User: The target is a DUF6457 domain-containing protein from Actinomycetes. The site sets a glycine-rich loop, with little side chain to grip, beside a helix bearing both acidic and basic residues. How can a nanobody satisfy both?

Target, possibly one domain of the protein: MSQKHEKSDRDIETAHQWLQTAAAELGVDPGLLRPVIKDLLDLTRDVAHGPSRPAAPLTAFLVGLASGGAIPGGTGQEEAVAVIRERIGRVSGLIRENYGTGAAAEK

Starting nanobody: ELQLVESGGGLVQAGGSLTVSCAASGRTDSINNMGWSRQAPGKERELVAVILTGDTIIYADTVKGRFTISRDNAKNTLYLQMNSLKPEDTAMYYCAAKLRFEPFNWYWGQGTQVTVSG

The two are predicted to dock like this:
């Protein structure tokens, strides 16, 4: 119990630290993740429970790909967040239309 | 090949208005995003406004409420109406377009100079 709980806390802390390191390596502002992380996690959960579990990380990748080139001539962080949220919203809408939100979804 | 040609730039006094246009030709049925960026001497190119797939419009904070982007699909022409112009708006204004199947490429026009005096 306590060892499993301790390991889970360390995993959360390690994931956050890892994402900071990965963002720096890729030349992405690490602050960019904070405003969109919940939206992305919610999206991946909805994909996993609707269309399919393997599609979840791939859908997040498609959102990133479609967002990363959407603004011409540079990126303000505020504009980048707006694009990412817009792309997430469109995909979430497709999930609602085809799989419903919660109880409406069919297997 | 997609071609973008800007026009309508010029000299205008602070507080004035100006509309710039961008005529697109070739492959125009494949455009998914289209917008305007600008570059002042010694500065990085920055977003002004973009129309995304689904007609979502995003403006830079520095131009919100003063500039309006619009598109006439029948004429394949993008517009930027600029009102309440400030000297800080002085820049070369570039039209840009992205084709839906080329996710890593933006196509750019040659630019049109807007100079705001006063």
């Amino acid at each position: 119990m306590s060892q499993k709980h301790e390991k889970s806390d360390r995993d959360i802390e390690t994931a956050h630290q890892w994402l900071q390191t990965a963002a720096a390596e890729l030349g992405v502002d690490p602050g960019l993740l904070r405003p969109v992380i919940k939206d992305l996690l919610d999206l991946t959960r909805d994909v996993a429970h609707g269309p399919s579990r393997p599609a979840a990380p791939l859908t997040a990748f498609l959102v990133g790909l479609a967002s990363g080139g959407a603004i011409p001539g540079g990126t303000g962080q505020e504009e980048a967040v707006a694009v990412i949220r817009e792309r997430i919203g469109r995909v979430s809408g497709l999930i609602r239309e085809n799989y419903g939100t919660g109880a409406a979804a069919e297997k | 090949e997609l071609q973008l040609v800007e026009s309508g730039g010029g000299l205008v006094q602070a507080g004035g208005s100006l509309t710039v246009s961008c005529a697109a030709s070739g492959r125009t049925d494949s455009i998914n995003n289209m917008g305007w960026s600008r570059q002042a001497p010694g500065k990085e190119r920055e977003l002004v406004a973009v129309i995304l797939t689904g007609d979502t419009i995003i403006y830079a904070d520095t131009v919100k409420g003063r500039f309006t982007i619009s598109r006439d699909n029948a004429k394949n022409t993008l517009y930027l109406q600029m009102n309440s112009l400030k000297p800080e708006d002085t820049a070369m204004y570039y039209c840009a377009a992205k084709l839906r199947f080329e996710p890593f490429n933006w196509y750019w026009g040659q630019g049109t100079q807007v100079t705001v005096s006063g």

Advisor: It must match shape and charge together, and the starting design has no reliable pose. All structures here are modelled, and binding effects are predicted from them rather than measured. Numbering is sequential along each chain, not by antibody convention, and edits are always to the binder.

User: What do L52D, T56N and K98T do in the first round?

Advisor: They are expected to hurt, so the start remains the current lead. Neither design is placed reliably, so contacts cannot explain why.

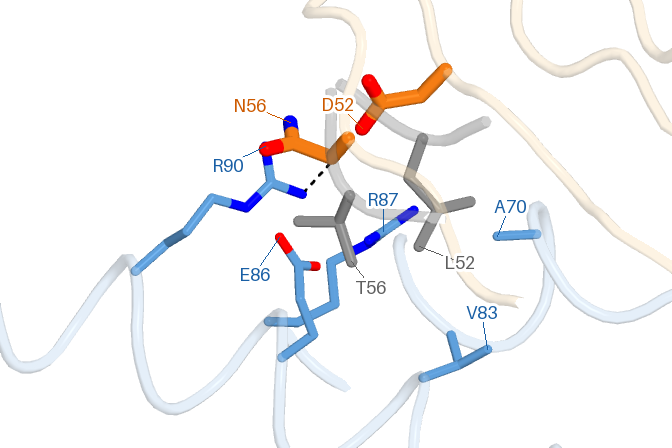
L52D and T56N near target Glu86 and Arg87, with old side chains gray, new ones orange and target residues blue. Dashes in these pictures mark polar contacts in a single prediction; the text follows the consensus of the predictions, so the two can differ.

User: And V50I, L52F and Y59F?

Advisor: This variant ranks lower than the start and is dropped. It enlarges two CDR2 side chains and removes a hydroxyl, still without a dependable pose.

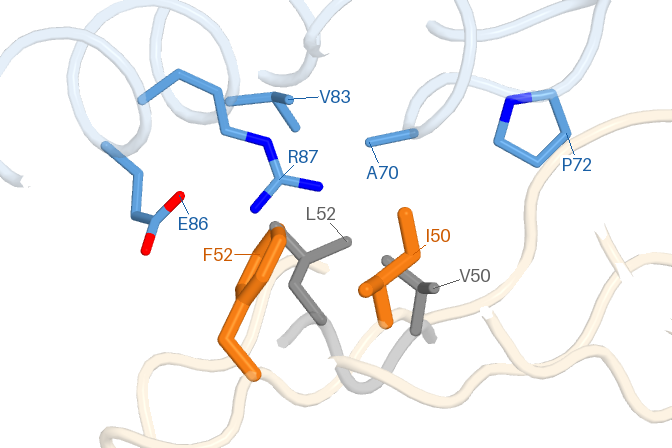
L52F and V50I near target Ala70, Pro72 and Glu86.

User: What about N33L, I58M and W106S?

Advisor: They are predicted to impair binding, and the start stays. With placement still uncertain, the cause is unclear.

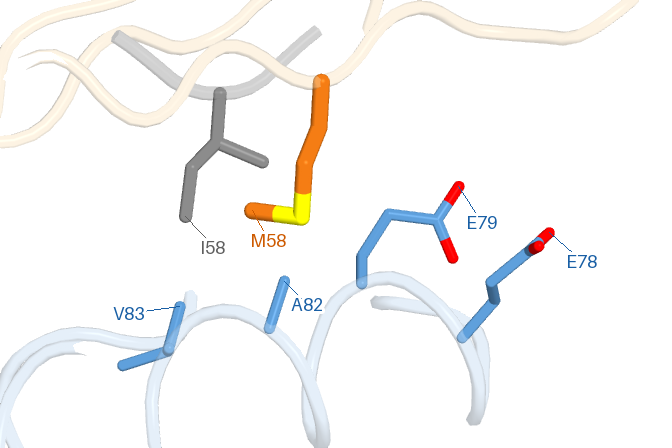
I58M near target Glu79, Ala82 and Val83.

User: How do T53S, T56S and P103L fare?

Advisor: They are expected to help, and this becomes the current lead. A credible pose now appears. In CDR2, Ser53 hydrogen-bonds to target Arg87, and through its backbone to Arg87 and Arg90, while Ser56 bonds to and rests against target Glu86. In CDR3, Leu103 meets target Leu65. Serine keeps threonine's hydroxyl without the methyl, perhaps fitting closer to the charged helix, but no edit can be credited alone.

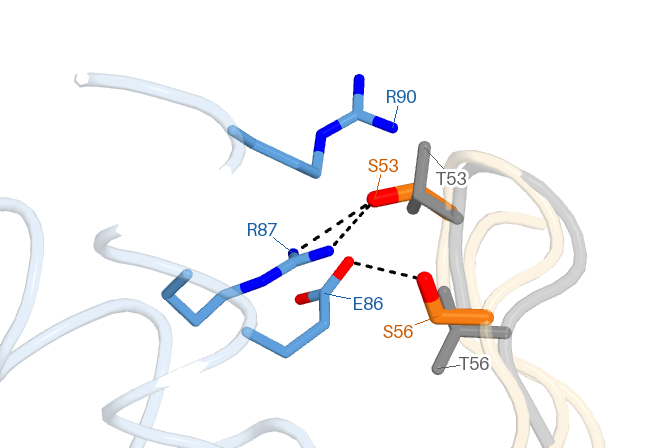
T53S and T56S near target Glu86, Arg87 and Arg90.

User: What follows from S53R, G54I and F104K?

Advisor: A much weaker binder is expected, with no reliable pose, so the lead stands. Binder Arg53 would plausibly repel the target arginines that serine bonded to, and lysine removes the ring lying over target Leu65, Gly68 and Gly69.

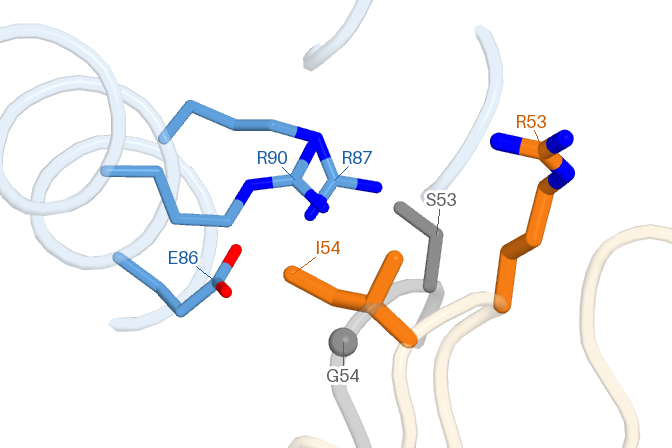
S53R and G54I near target Arg87 and Arg90.

User: And N33G, L52F and S53Q?

Advisor: They rank far lower and are discarded. In the lead, binder Asn33 bonds to target Ala70's backbone, and binder Leu52 sits against target Ala70 and Glu86. Glycine lacks that bonding side chain and the larger CDR2 residues may crowd the helix, though the new pose is too uncertain to tell.

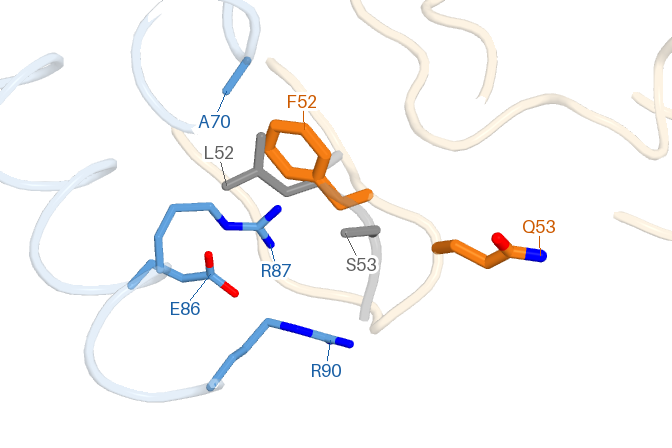
L52F and S53Q, laid onto the earlier pose, near target Ala70, Glu86 and Arg87.

User: What about S56T, Y59E and W106L?

Advisor: These are expected to hurt badly and are not kept. The pose becomes unreliable. Binder Trp106 bonded to target Gly69's backbone and covered Ala70, Ile71 and Pro72; leucine has neither its ring NH nor its breadth. Binder Tyr59 grazed target Glu79, which might repel a glutamate.

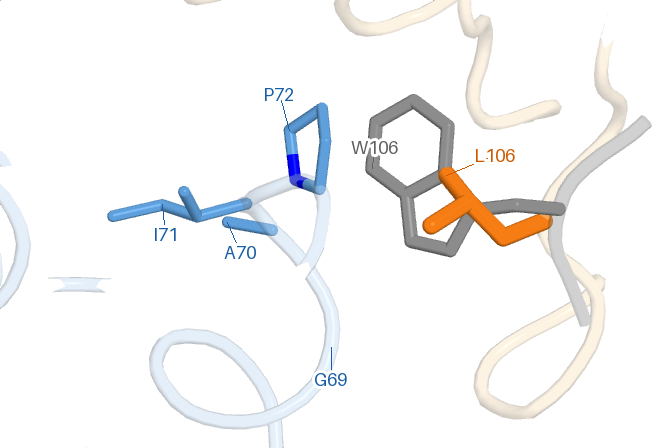
W106L near target Gly69, Ala70, Ile71 and Pro72.

User: How does the round with N32I, N33H and V50L go?

Advisor: It is predicted to improve binding and gives the new lead. In CDR1, His33 packs against target Ala70 where asparagine hydrogen-bonded, and position 32 still makes no lasting contact. Binder Leu50 meets target Pro72 as valine did, perhaps filling the space better. Binder Leu47 moves from target Ile71 and Pro72 to Thr75. Binder Lys98 gains a bond to target Gly69's backbone, while binder Ser37 loses one to target Pro72.

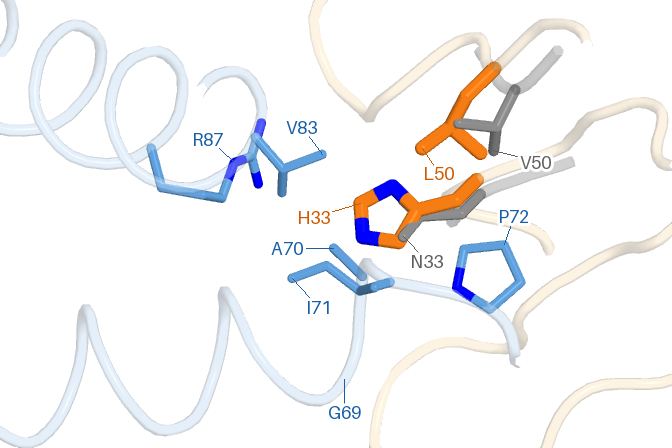
V50L and N33H near target Ala70, Ile71 and Pro72.

User: What do H33D, L50V and I58V do?

Advisor: They rank far below the current lead, which stays. Binder Asp33 trades packing on target Ala70 for a salt bridge with Arg87, and the pose shifts. Binder Val50 loses target Pro72, and binder Val58 slides from target Ala82 and Val83 to Glu79. Binder Ser53's backbone also releases target Arg87, so the bridge may come at a cost.

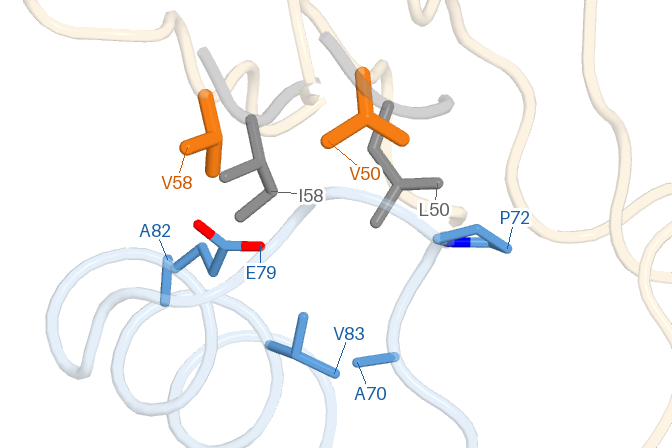
I58V and L50V near target Pro72, Glu79 and Ala82.

User: And H33D and L50V with R100A?

Advisor: Predicted binding is again much weaker, and the lead holds. The same bridge forms, the same backbone bond goes, and binder Val50 meets target Ile71 instead of Pro72. Binder position 100 makes no lasting contact either way, which casts suspicion on the shared pair.

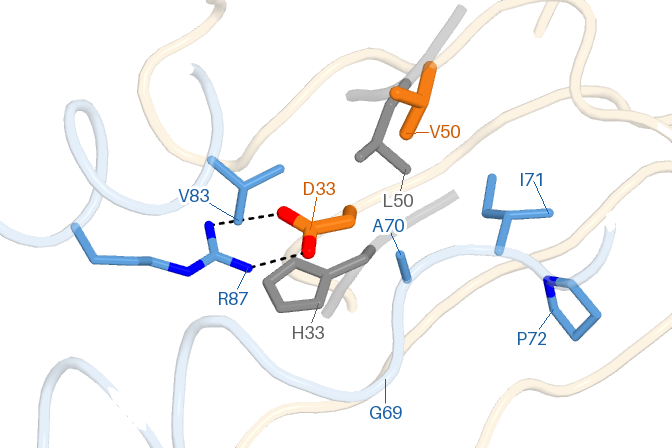
H33D and L50V near target Ile71, Pro72 and Arg87.

User: What about D29F, L50V and R100S?

Advisor: They are expected to hurt greatly and are dropped. Binder Val50 leaves target Pro72 and only brushes Ala70. Binder Leu47 loses target Thr75, and binder Phe104 loses target Gly69. Since the other edited positions make no stable contact, the shorter side chain at 50 is the likeliest cause, though it is not isolated.

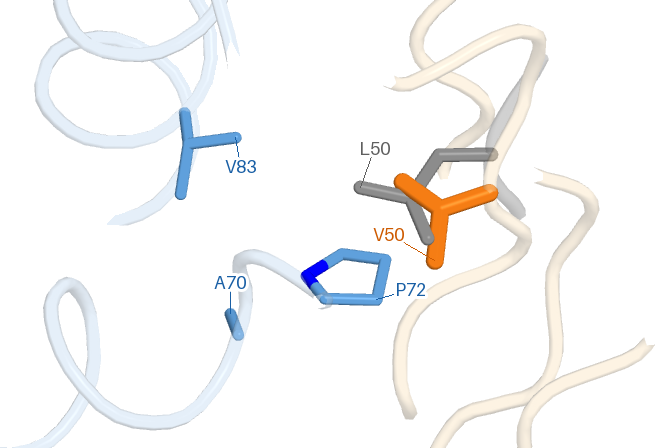
L50V near target Ala70, Pro72 and Val83.

User: How do H33T, I58W and L103N fare?

Advisor: This variant ranks far lower, has no dependable pose and is set aside. Tryptophan may be too bulky where binder Ile58 met target Ala82 and Val83, and polar asparagine is a poor partner for target Leu65.

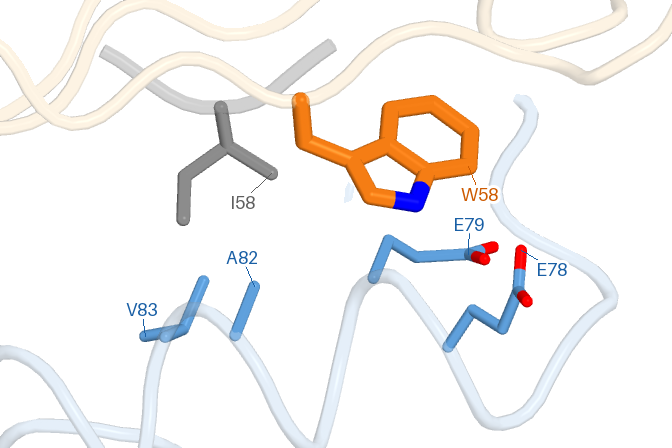
I58W near target Ala82 and Val83.

User: And L50V, S53E and S56H?

Advisor: They are predicted to impair binding severely, so the lead remains. No clear pose survives. Both serines that bonded to target Glu86 and Arg87 are replaced, and glutamate may be too long there despite complementing arginine's charge.

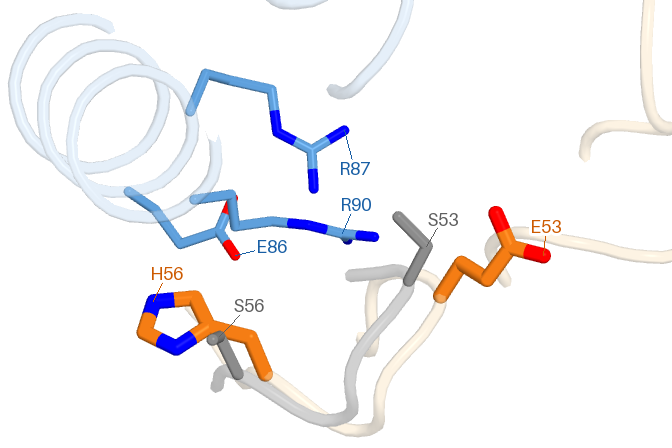
S53E and S56H near target Glu86, Arg87 and Arg90.

User: What do L52I, I58W and L103I do?

Advisor: A far weaker binder is expected, and it is not kept. The old residues packed against target Glu86, Ala82, Val83 and Leu65; the new ones cannot be placed reliably. Tryptophan's bulk or isoleucine's branching near the backbone could be responsible.

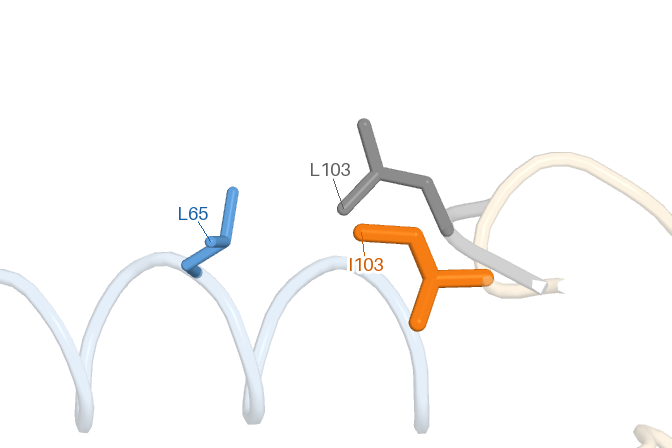
L103I, laid onto the earlier pose, near target Leu65.

User: What about G54D, I58F and L103F?

Advisor: They rank far lower, with an uncertain pose, leaving the lead unchanged. Aromatic rings may overfill two spots that held aliphatic side chains. Binder Gly54, which skimmed target Arg90, may also offer flexibility that aspartate lacks.

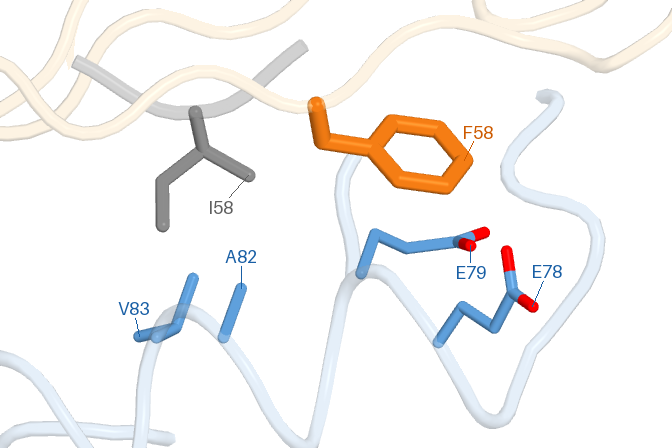
I58F near target Glu79, Ala82 and Val83.

User: And M34A, R100S and F101S?

Advisor: This is expected to be a stronger binder and becomes the current lead. None of these positions holds a target contact before or after. Binder Lys98 gains packing against target Gly69, and binder Leu47 loses a backbone bond to target Gly74. Smaller side chains might let the loops settle differently, but the contacts do not clearly explain the gain.

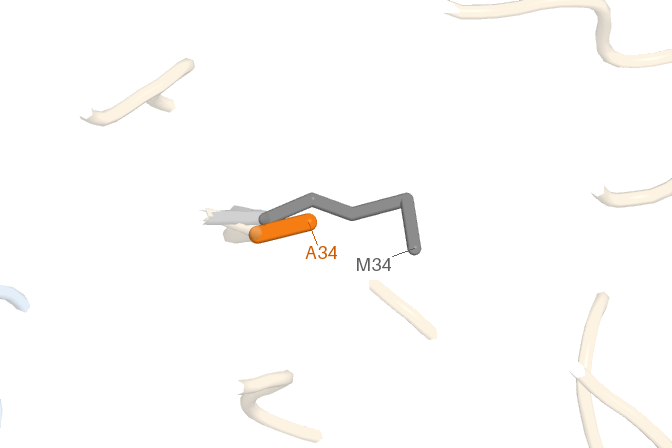
M34A, with no target residue close enough to be drawn.

User: How do H33D, L50V and N105K fare?

Advisor: They are expected to hurt badly, and the lead stays. Binder Asp33 leaves target Ala70 to bridge with Arg87, binder Val50 moves from target Pro72 to Ile71, and the pose shifts. Binder Ser53 loses its backbone bond to target Arg87, and binder Ser56 its bond to target Glu86. Position 105 makes no lasting contact.

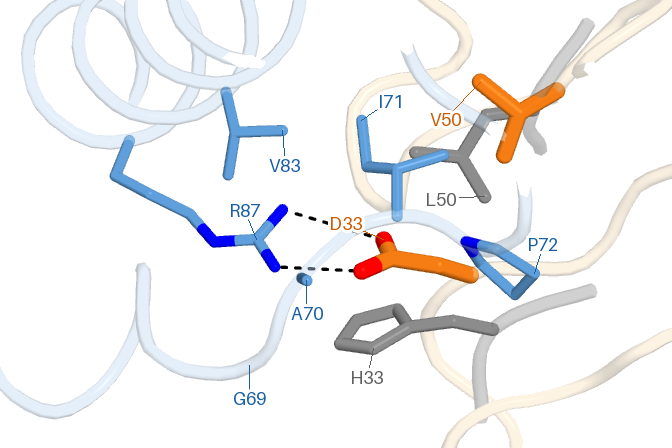
H33D and L50V near target Ala70, Ile71 and Arg87.

User: What about H33V, L52Y and S53D?

Advisor: They rank far lower and are discarded. The old residues engaged target Ala70, Glu86 and Arg87, respectively. Tyrosine may crowd the helix and aspartate lacks serine's hydroxyl, but without a trustworthy pose this is conjecture.

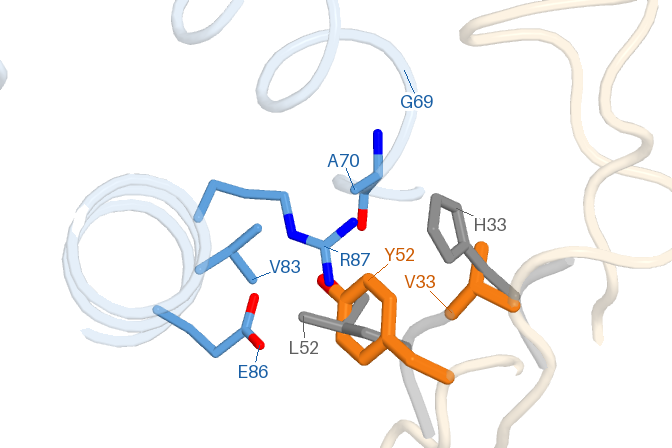
L52Y and H33V, laid onto the earlier pose, near target Ala70 and Glu86.

User: And H33V, S53F and L103F?

Advisor: These are predicted to impair binding sharply and are not kept. The pose is unreliable. Phenylalanine cannot reproduce serine's side-chain bond to target Arg87, and may fit target Leu65 less well than leucine.

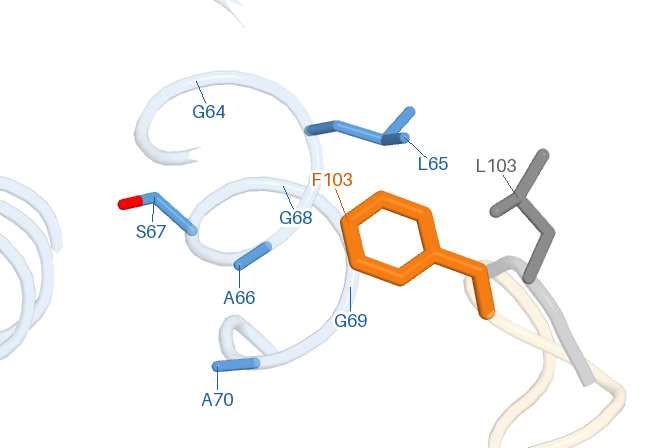
L103F, laid onto the earlier pose, near target Leu65, Gly68 and Gly69.

User: Which design is best overall, and what does this target want?

Advisor: The lead from round sixteen ranks far above the start, with a moderately confident predicted interface. It carries N32I, N33H, M34A, V50L, T53S, T56S, R100S, F101S and P103L.

Final nanobody: ELQLVESGGGLVQAGGSLTVSCAASGRTDSIIHAGWSRQAPGKERELVALILSGDSIIYADTVKGRFTISRDNAKNTLYLQMNSLKPEDTAMYYCAAKLSSELFNWYWGQGTQVTVSG

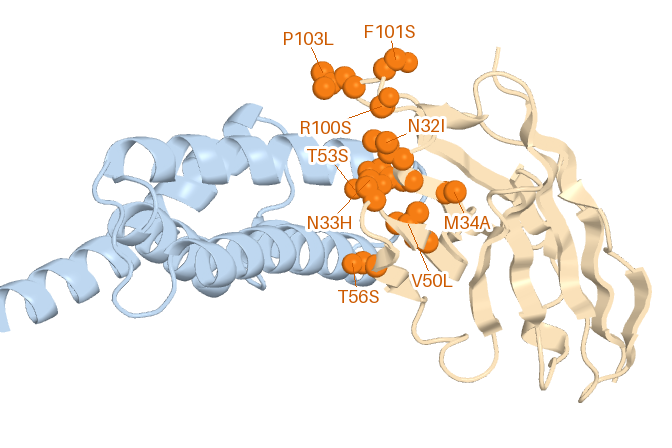
The final complex, with the target pale blue, the binder pale orange and side chains that differ from the start as orange spheres.

Along the charged helix, the predictions favor small hydroxyl residues at binder positions 53 and 56, bonding to target Arg87 and Glu86. Beside them, they favor aliphatic Leu52 and Ile58 against target Glu86 and Ala82.

Across target Leu65 to Pro72, they favor close packing by the binder's His33, Leu50, Lys98 and Leu103, and by the broad rings of Phe104, Trp106 and Trp108, with Trp106 also bonding to the target backbone. Framework Leu47 and Ala60 add packing on target Glu79.

They disfavor bulkier residues at binder positions 52, 53 and 58, valine in place of Leu50, and Asp33, whose salt bridge came with lost hydrogen bonds. Because edits came in groups, each preference is an inference.